Side chains along the strand edges of a bacterial Ig-like domain

A tyrosine on a loop marks the binding site on this Ig-like domain-containing protein from Bacteroidales, near two stretches of strand rich in isoleucine and leucine. Every structure and outcome described here was computed from predicted interfaces, and none was measured.

Target sequence: MLETYINSLDIRMELEDSIFSMYPDTLHMNIINNSDYKLLTGSRYSMKYFESGIWKSISQLENTIWADVEIPVDPQSSRGSDAILFIRNLKPGRYRIEKEFSIVIPTIKRSPNNIRITLSDEFILK

Starting minibinder: MKNPALDELLDFAAERGIDLNLVFDPDDPDGRLRIEIVAEKYPEAIRRRIEELARESLEIARAAR

Co-folded model of the target and the binder:
Amino acid sequence: MLETYINSLDIRMELEDSIFSMYPDTLHMNIINNSDYKLLTGSRYSMKYFESGIWKSISQLENTIWADVEIPVDPQSSRGSDAILFIRNLKPGRYRIEKEFSIVIPTIKRSPNNIRITLSDEFILK
Amino acid sequence: MKNPALDELLDFAAERGIDLNLVFDPDDPDGRLRIEIVAEKYPEAIRRRIEELARESLEIARAAR
């Protein structure tokens, strides 16, 4: 696997609240796109739990049927996005929600989108 | 943000159907994106070009600081 870096596209995802004392029904997120590229995403997200120095996938989401929707985030804009939590009995700890976006390349209009961006943010469940 | 090397990297990958994963690193103070590809899927010349453009994009970003 090639591992190298590029500069920030000035794109990020932020949770409105990052600390919860009760199991939330919904995570409210903001997608901040300060780039010149249009982003596309859907309803799908994944989550990880931090345990013993390792981020572990939460398997309950692997069998979820996600709505087939296309959600744009225009260049130089922000958009709210809600993640409904289907998972029950989450233990206290450190979590990371992850969401995948496609980047729209102006010179490629009809081909499969082969460039993906994964954004994430963390929250604490007490 | 104007970064010709970054734009060229994205065009290069899109034009050739290269599966390019850009992963945000929340622990990176500069908010850089890590490039992930399945290296075994692509010829060395392709991998080298991606590395070259990625490096140039970082140089441009640093010079703009």

In the starting model, the binder's first strand made backbone hydrogen bonds with target Asn114, Arg116 and Thr118, and its second with target Thr4 and Ile6. Its first helix lay against target Tyr37 and Ile115, and its second against the target's N-terminal strand. Each candidate added substitutions to the running best, initially this design, and was compared with it. Substituted residues always belong to the binder.

Candidate 1 combined K2Y and L20E. Lys2, in a loop, grazed target Asp36, while Leu20 in the first strand bonded through its backbone to target Asn114 and Arg116 and leaned on Ile115. The pair was expected to reduce affinity sharply and was dropped. No reliable binding pose emerged, perhaps because a carboxylate is a poor neighbour for isoleucine.

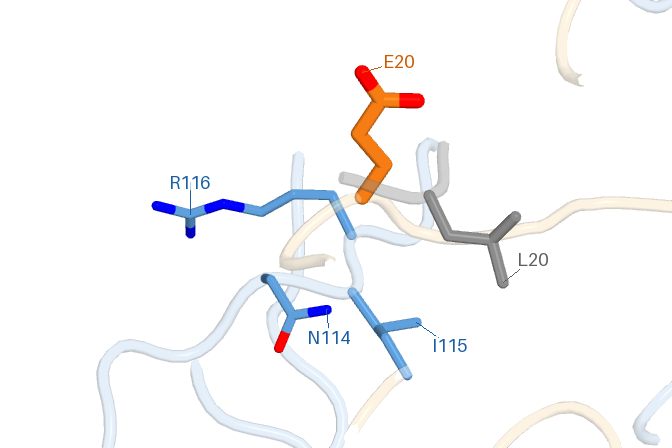
L20E overlaid on the earlier pose by target Asn114, Ile115 and Arg116, with the old side chain gray, the new one orange and target residues blue. These views use one predicted model apiece and draw its polar contacts as dashes; the text follows the consensus of the predictions, so the two can differ.

Candidate 2 made L22I and L33A, one in each strand. Leu22 touched target Ile6 and Ile117, and Leu33 touched target Ile6 and Leu9. These substitutions were expected to enhance affinity, giving a new running best. Both positions kept their backbone hydrogen bonds; Ile22 still met target Ile117, while Ala33 gave up the leucine's side-chain contacts. Isoleucine favors strands, and alanine may have relieved crowding.

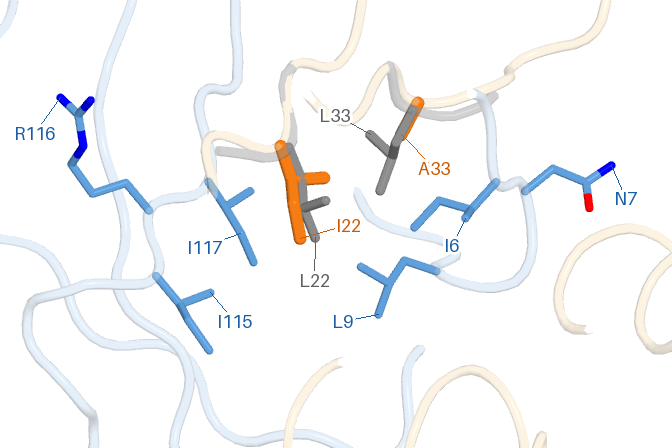
L22I and L33A among target Ile6, Leu9 and Ile117.

Candidate 3 carried G31L and I35N. Gly31, in a loop, brushed target Asn7, and Ile35 in the second strand paired with target Thr4 and nestled against Thr4 and Ile6. A large drop in affinity was expected, so neither was kept. The complex could not be modelled with confidence. Asparagine may have spoiled a nonpolar contact, or the loop may have needed glycine's flexibility.

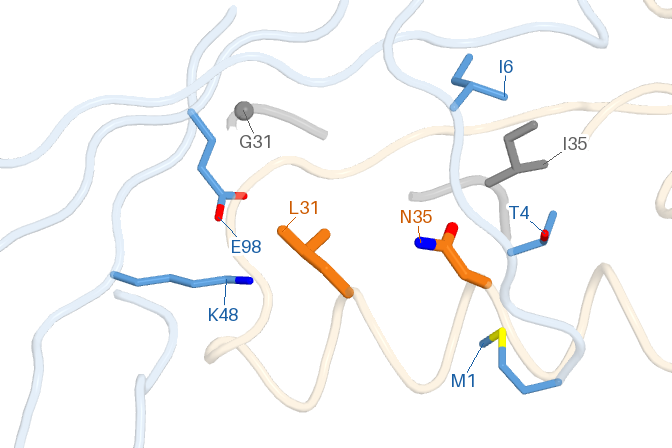
I35N and G31L overlaid on the earlier pose, with target Thr4 and Ile6.

Candidate 4 introduced D7W and E51Y. Asp7 in the first helix hydrogen-bonded to target Tyr37, and Glu51 in the second lay against target Leu2. Together they were expected to reduce affinity and were set aside. Trp7 met target Tyr37 and Pro106 without the hydrogen bond, and Tyr51 reached target Thr4 instead of Leu2. The rings apparently did not repay what they displaced.

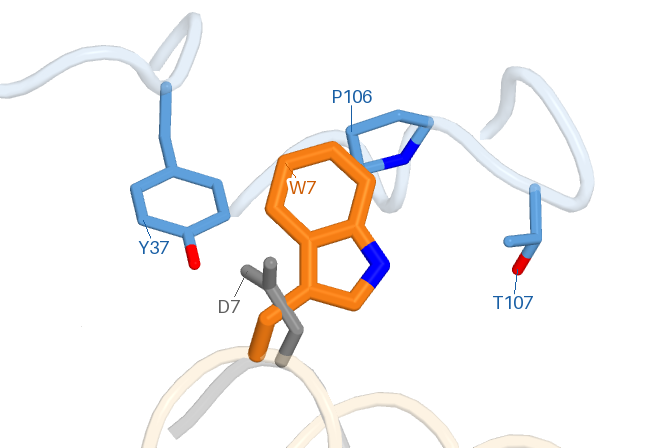
D7W beside target Tyr37 and Pro106.

Candidate 5 paired F24T with I37R. Phe24, just past the first strand, covered target Leu9, Ile11, Ile117 and Leu119; Ile37 in the second strand paired with and rested on target Leu2. The candidate was expected to reduce affinity greatly and was discarded. Thr24 made only glancing contact, and Arg37 left target Leu2 and lay near target Arg116. Lost strand pairing and repulsion between the arginines were plausible causes.

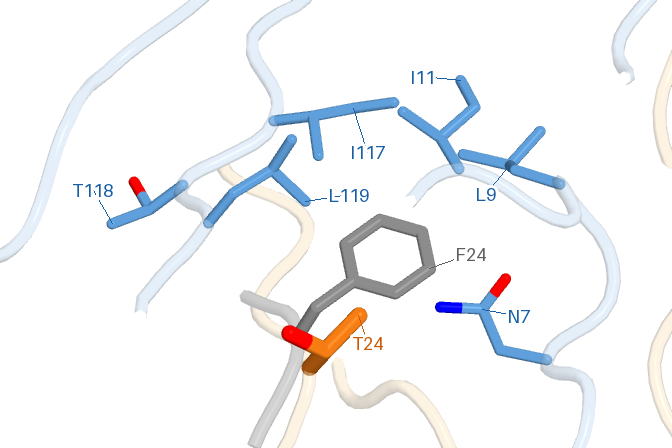
F24T with target Leu9, Ile11, Ile117 and Leu119.

Candidate 6 joined K2Y to I37F. Lys2 skimmed target Asp36, and Ile37 engaged target Leu2 through backbone and side chain. Affinity was expected to fall, and the running best stood. Tyr2 found no stable partner, while Phe37 preserved both interactions. Contacts with target Met1 and Ile115 disappeared elsewhere, but the local changes offered no clear explanation.

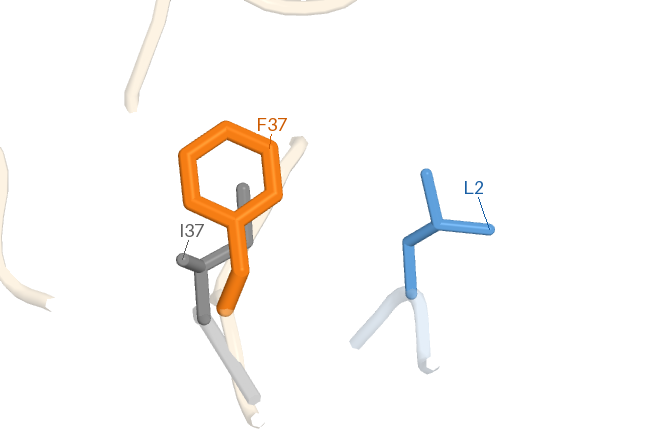
I37F next to target Leu2.

Candidate 7 made V23R and F24R. Val23 in the first strand touched target Thr118, and Phe24 covered the nonpolar patch around target Ile11. Affinity was expected to stay about the same, and the pair was not adopted. Arg23 formed a salt bridge with target Glu98 but approached target Lys48, effects that may have cancelled. Arg24 kept the backbone bond to target Thr118 and contact with Leu119, suggesting the ring was dispensable.

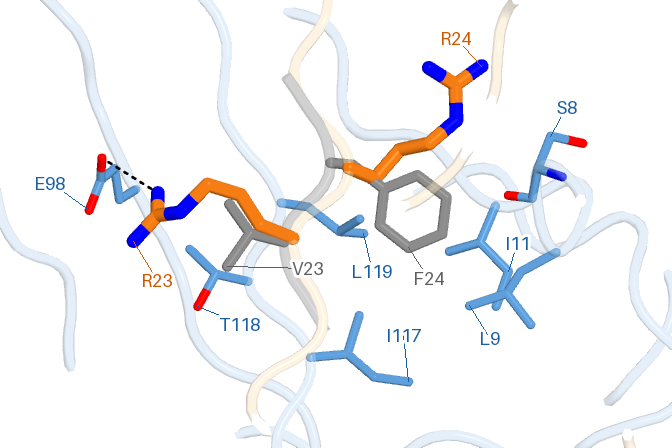
F24R and V23R near target Glu98, Thr118 and Leu119.

Candidate 8 placed L6Y and A13Y in the first helix. Leu6 touched target Ser8, Leu9 and Tyr37; Ala13 touched target Ile115 and made a backbone hydrogen bond to Asn114. The tyrosines were expected to reduce affinity severely and were rejected. No dependable pose was found, possibly because this helix face lacked room for one or both rings.

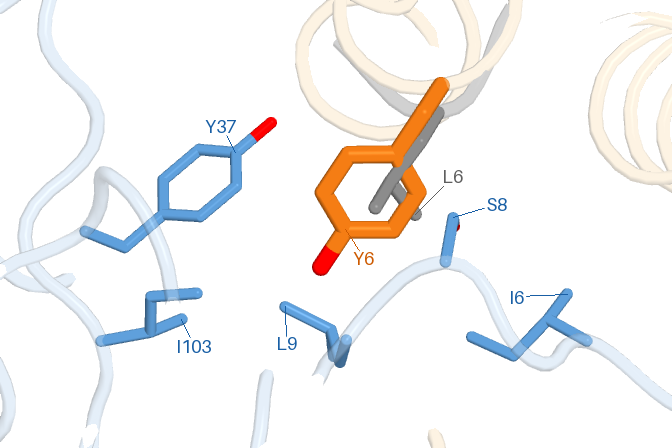
L6Y overlaid on the earlier pose near target Ser8, Leu9 and Tyr37.

Candidate 9 brought together L20W and A54N. Leu20 lay on target Ile115 within the strand pairing, and Ala54 in the second helix met target Thr4. Here a steep loss of affinity was expected, and both were left behind. The binder's placement became uncertain; either larger side chain could have crowded a close fit.

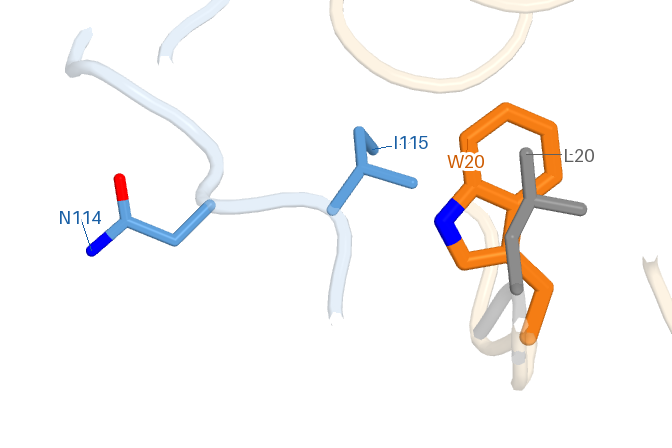
L20W by target Asn114 and Ile115.

Candidate 10 comprised D19E and A33I. Asp19, in a loop, grazed target Asn114, and Ala33 made only its backbone bond to target Ile6. The pair was expected to reduce affinity and was not retained. Glu19 remained peripheral, while Ile33 regained the contacts with target Ile6 and Leu9 that leucine had made. As in candidate 2, the smaller residue seemed preferable despite touching less.

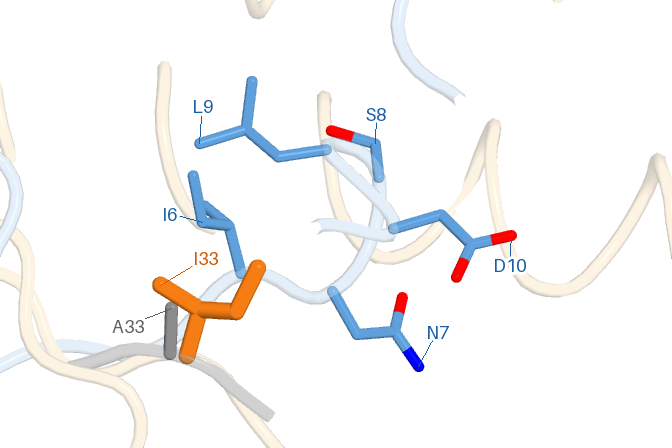
A33I alongside target Ile6 and Leu9.

Candidate 11 combined I22E and A61L. Ile22 paired with target Arg116 and Thr118 and touched Ile117, while Ala61 in the second helix met target Asn7 and Ser8. Much weaker affinity was expected, leaving the running best unchanged. The model settled on no trustworthy pose. Burying a charge where leucine and isoleucine had both fitted was a likely cost, though Leu61 may also have clashed.

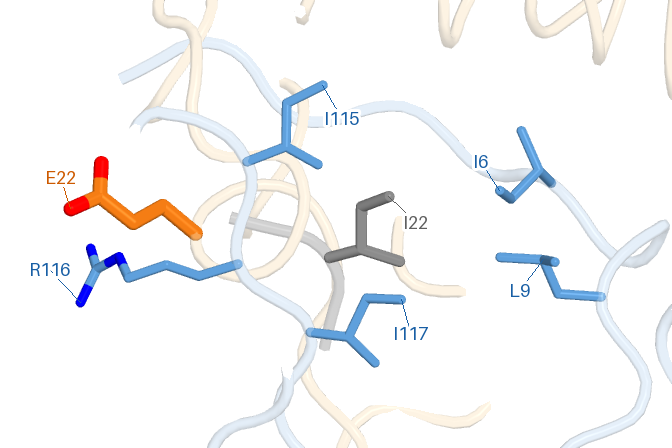
I22E overlaid on the earlier pose among target Ile6, Arg116 and Ile117.

Candidate 12 carried E36W and E40K. Glu36 in the second strand touched target Met1 and sat near the like-charged target Glu3; Glu40, in a loop, brushed Met1. Little change in affinity was expected, and neither went forward. Trp36 lay against target Met1 and Glu3, and Lys40 had no lasting contact. Any relief of repulsion may have been offset by contacts lost at target Ser8.

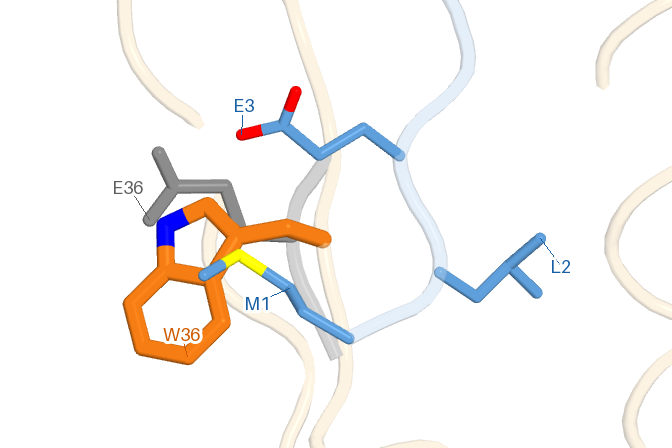
E36W with target Met1, Leu2 and Glu3.

Candidate 13 made F24A and E51L. Phe24 spanned target Leu9, Ile11, Ile117 and Leu119, and Glu51 adjoined target Leu2. This combination was expected to enhance affinity and became the running best. Ala24 kept only the backbone bond to target Thr118, while Leu51 touched both Leu2 and Thr4 of the target. Leucine probably suited that surface better than a charge or a tyrosine ring, although the two substitutions were never separated.

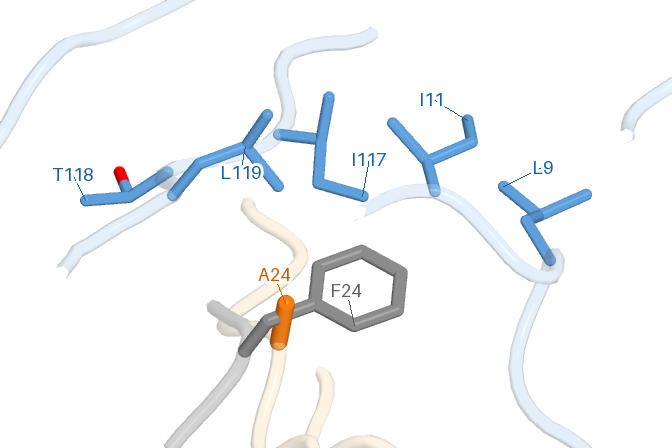
F24A facing target Leu9, Ile11, Thr118 and Leu119.

Candidate 14 introduced A33I and A54F. Ala33 paired with target Ile6 and touched Ser8, and Ala54 lightly met target Thr4, Tyr5 and Ile6. The larger residues were expected to reduce affinity substantially and were dropped. Ile33 reached target Leu9 and Ile11, and Phe54 pressed on target Thr4. Meanwhile binder Leu6 and Leu10 lost target Leu9, suggesting that added bulk had displaced the first helix.

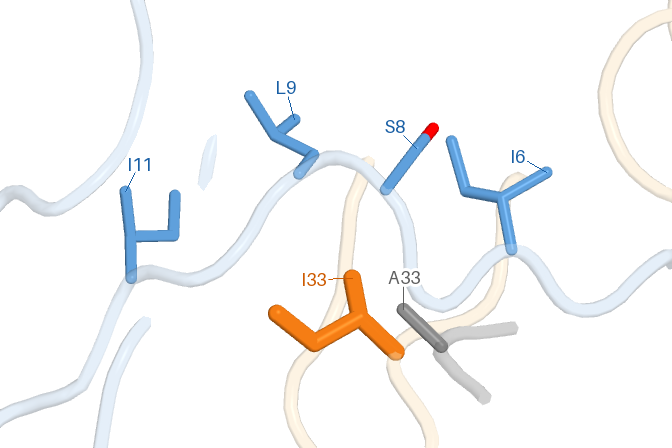
A33I near target Ile6, Ser8, Leu9 and Ile11.

Candidate 15 paired L20I with R34N. Leu20 bonded through its backbone to target Asn114 and Arg116; Arg34 in the second strand formed a salt bridge with target Glu3 and lay along Tyr5. A large loss of affinity was expected, so the running best remained. The pose shifted, with Ile20 touching target Ile115 and Asn34 meeting Thr4. Asparagine, short and neutral, presumably could not replace either role of the arginine.

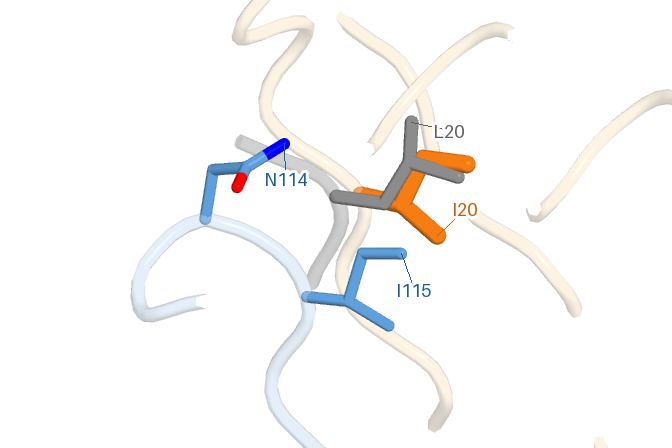
L20I beside target Asn114 and Ile115.

Candidate 16 joined L20I to L51P. Leu20 paired with target Asn114 and Arg116, and Leu51 covered target Leu2 and Thr4. The two were expected to reduce affinity drastically and were discarded. No credible pose resulted. Proline, lacking a backbone NH, probably disrupted the second helix, though Ile20 could have contributed.

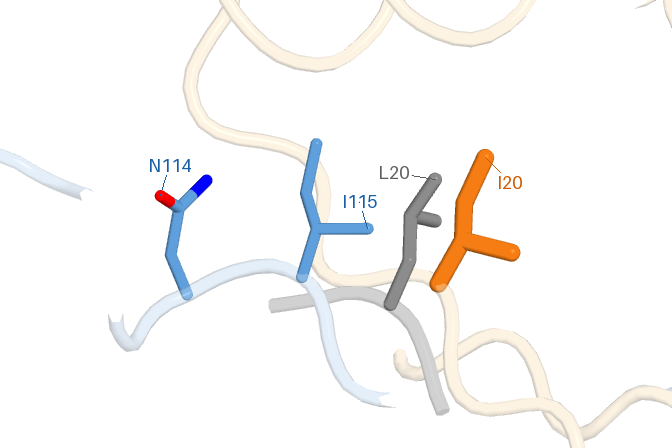
L20I overlaid on the earlier pose at target Asn114 and Ile115.

Candidate 17 made R34K and V38Y. Arg34 engaged target Glu3 and Tyr5, and Val38, in a loop, skimmed target Met1. Lower affinity was expected, and neither was kept. Tyr38 settled against target Met1, while Lys34 touched Glu3 and Tyr5 without the salt bridge. Positive charge alone seemed insufficient, perhaps because arginine's broad guanidinium group fitted better.

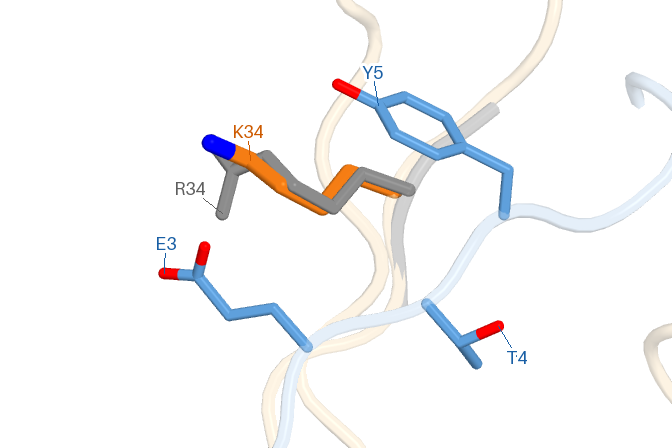
R34K with target Glu3, Thr4 and Tyr5.

Candidate 18 combined A13T and E36S. Ala13 touched target Ile115 and made a backbone bond to Asn114, and Glu36 lay against target Glu3. The substitutions were expected to enhance affinity, and both were kept. Thr13 and Ser36 made only faint contacts, so new packing did not explain the gain. Removing repulsion from target Glu3 may have helped, but Trp36 had also done so without net benefit; serine's small size or Thr13 may have mattered too.

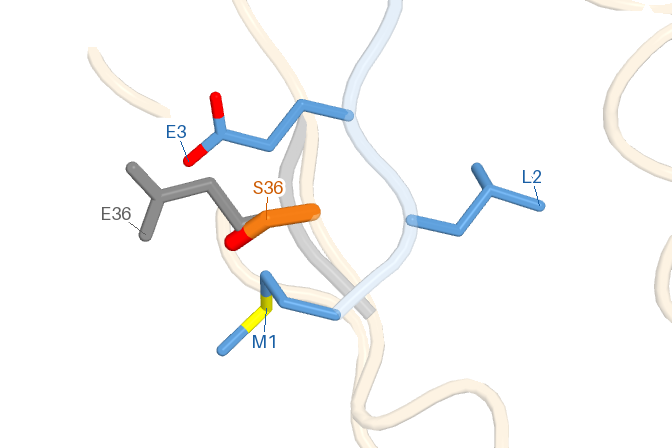
E36S near target Met1, Leu2 and Glu3.

Candidate 18 was the overall best, carrying A13T, L22I, F24A, L33A, E36S and E51L. Its interface was modelled with confidence, and its expected affinity was far above that of the start.

Final minibinder: MKNPALDELLDFTAERGIDLNIVADPDDPDGRARISIVAEKYPEAIRRRILELARESLEIARAAR

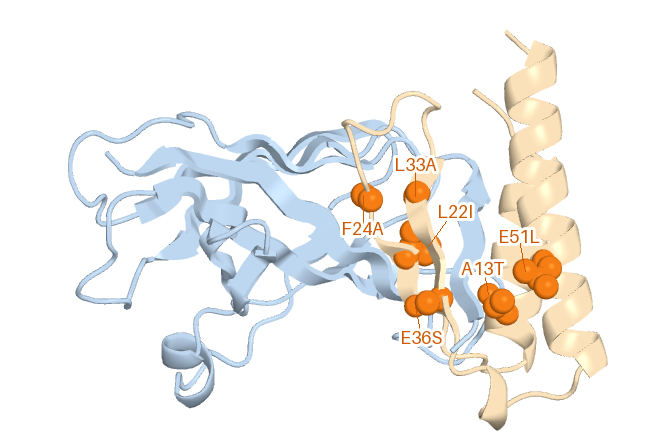
The final complex, with the target pale blue, the binder pale orange and side chains that differ from the start as orange spheres.

The predictions favored a binder that paired backbone to backbone with both target strands: binder positions 20, 22 and 24 with target Asn114, Arg116 and Thr118, and positions 33, 35 and 37 with target Ile6, Thr4 and Leu2. Medium aliphatic side chains supported this pairing, namely binder Leu20, Ile22, Ile35, Ile37 and Leu51, with Leu6 and Leu10 near target Leu9. Binder Asp7 hydrogen-bonded to target Tyr37. Arginine was preferred at binder position 34, along target Tyr5, although its salt bridge was absent from the final model.

Small residues were favored at binder positions 13, 24, 33, 36 and 54. The predictions argued against charged or polar groups at positions 20, 22, 35 and 37, new aromatic rings on the helix faces, and proline in the second helix. Because every substitution came with a partner, these preferences remained inferences from pairs.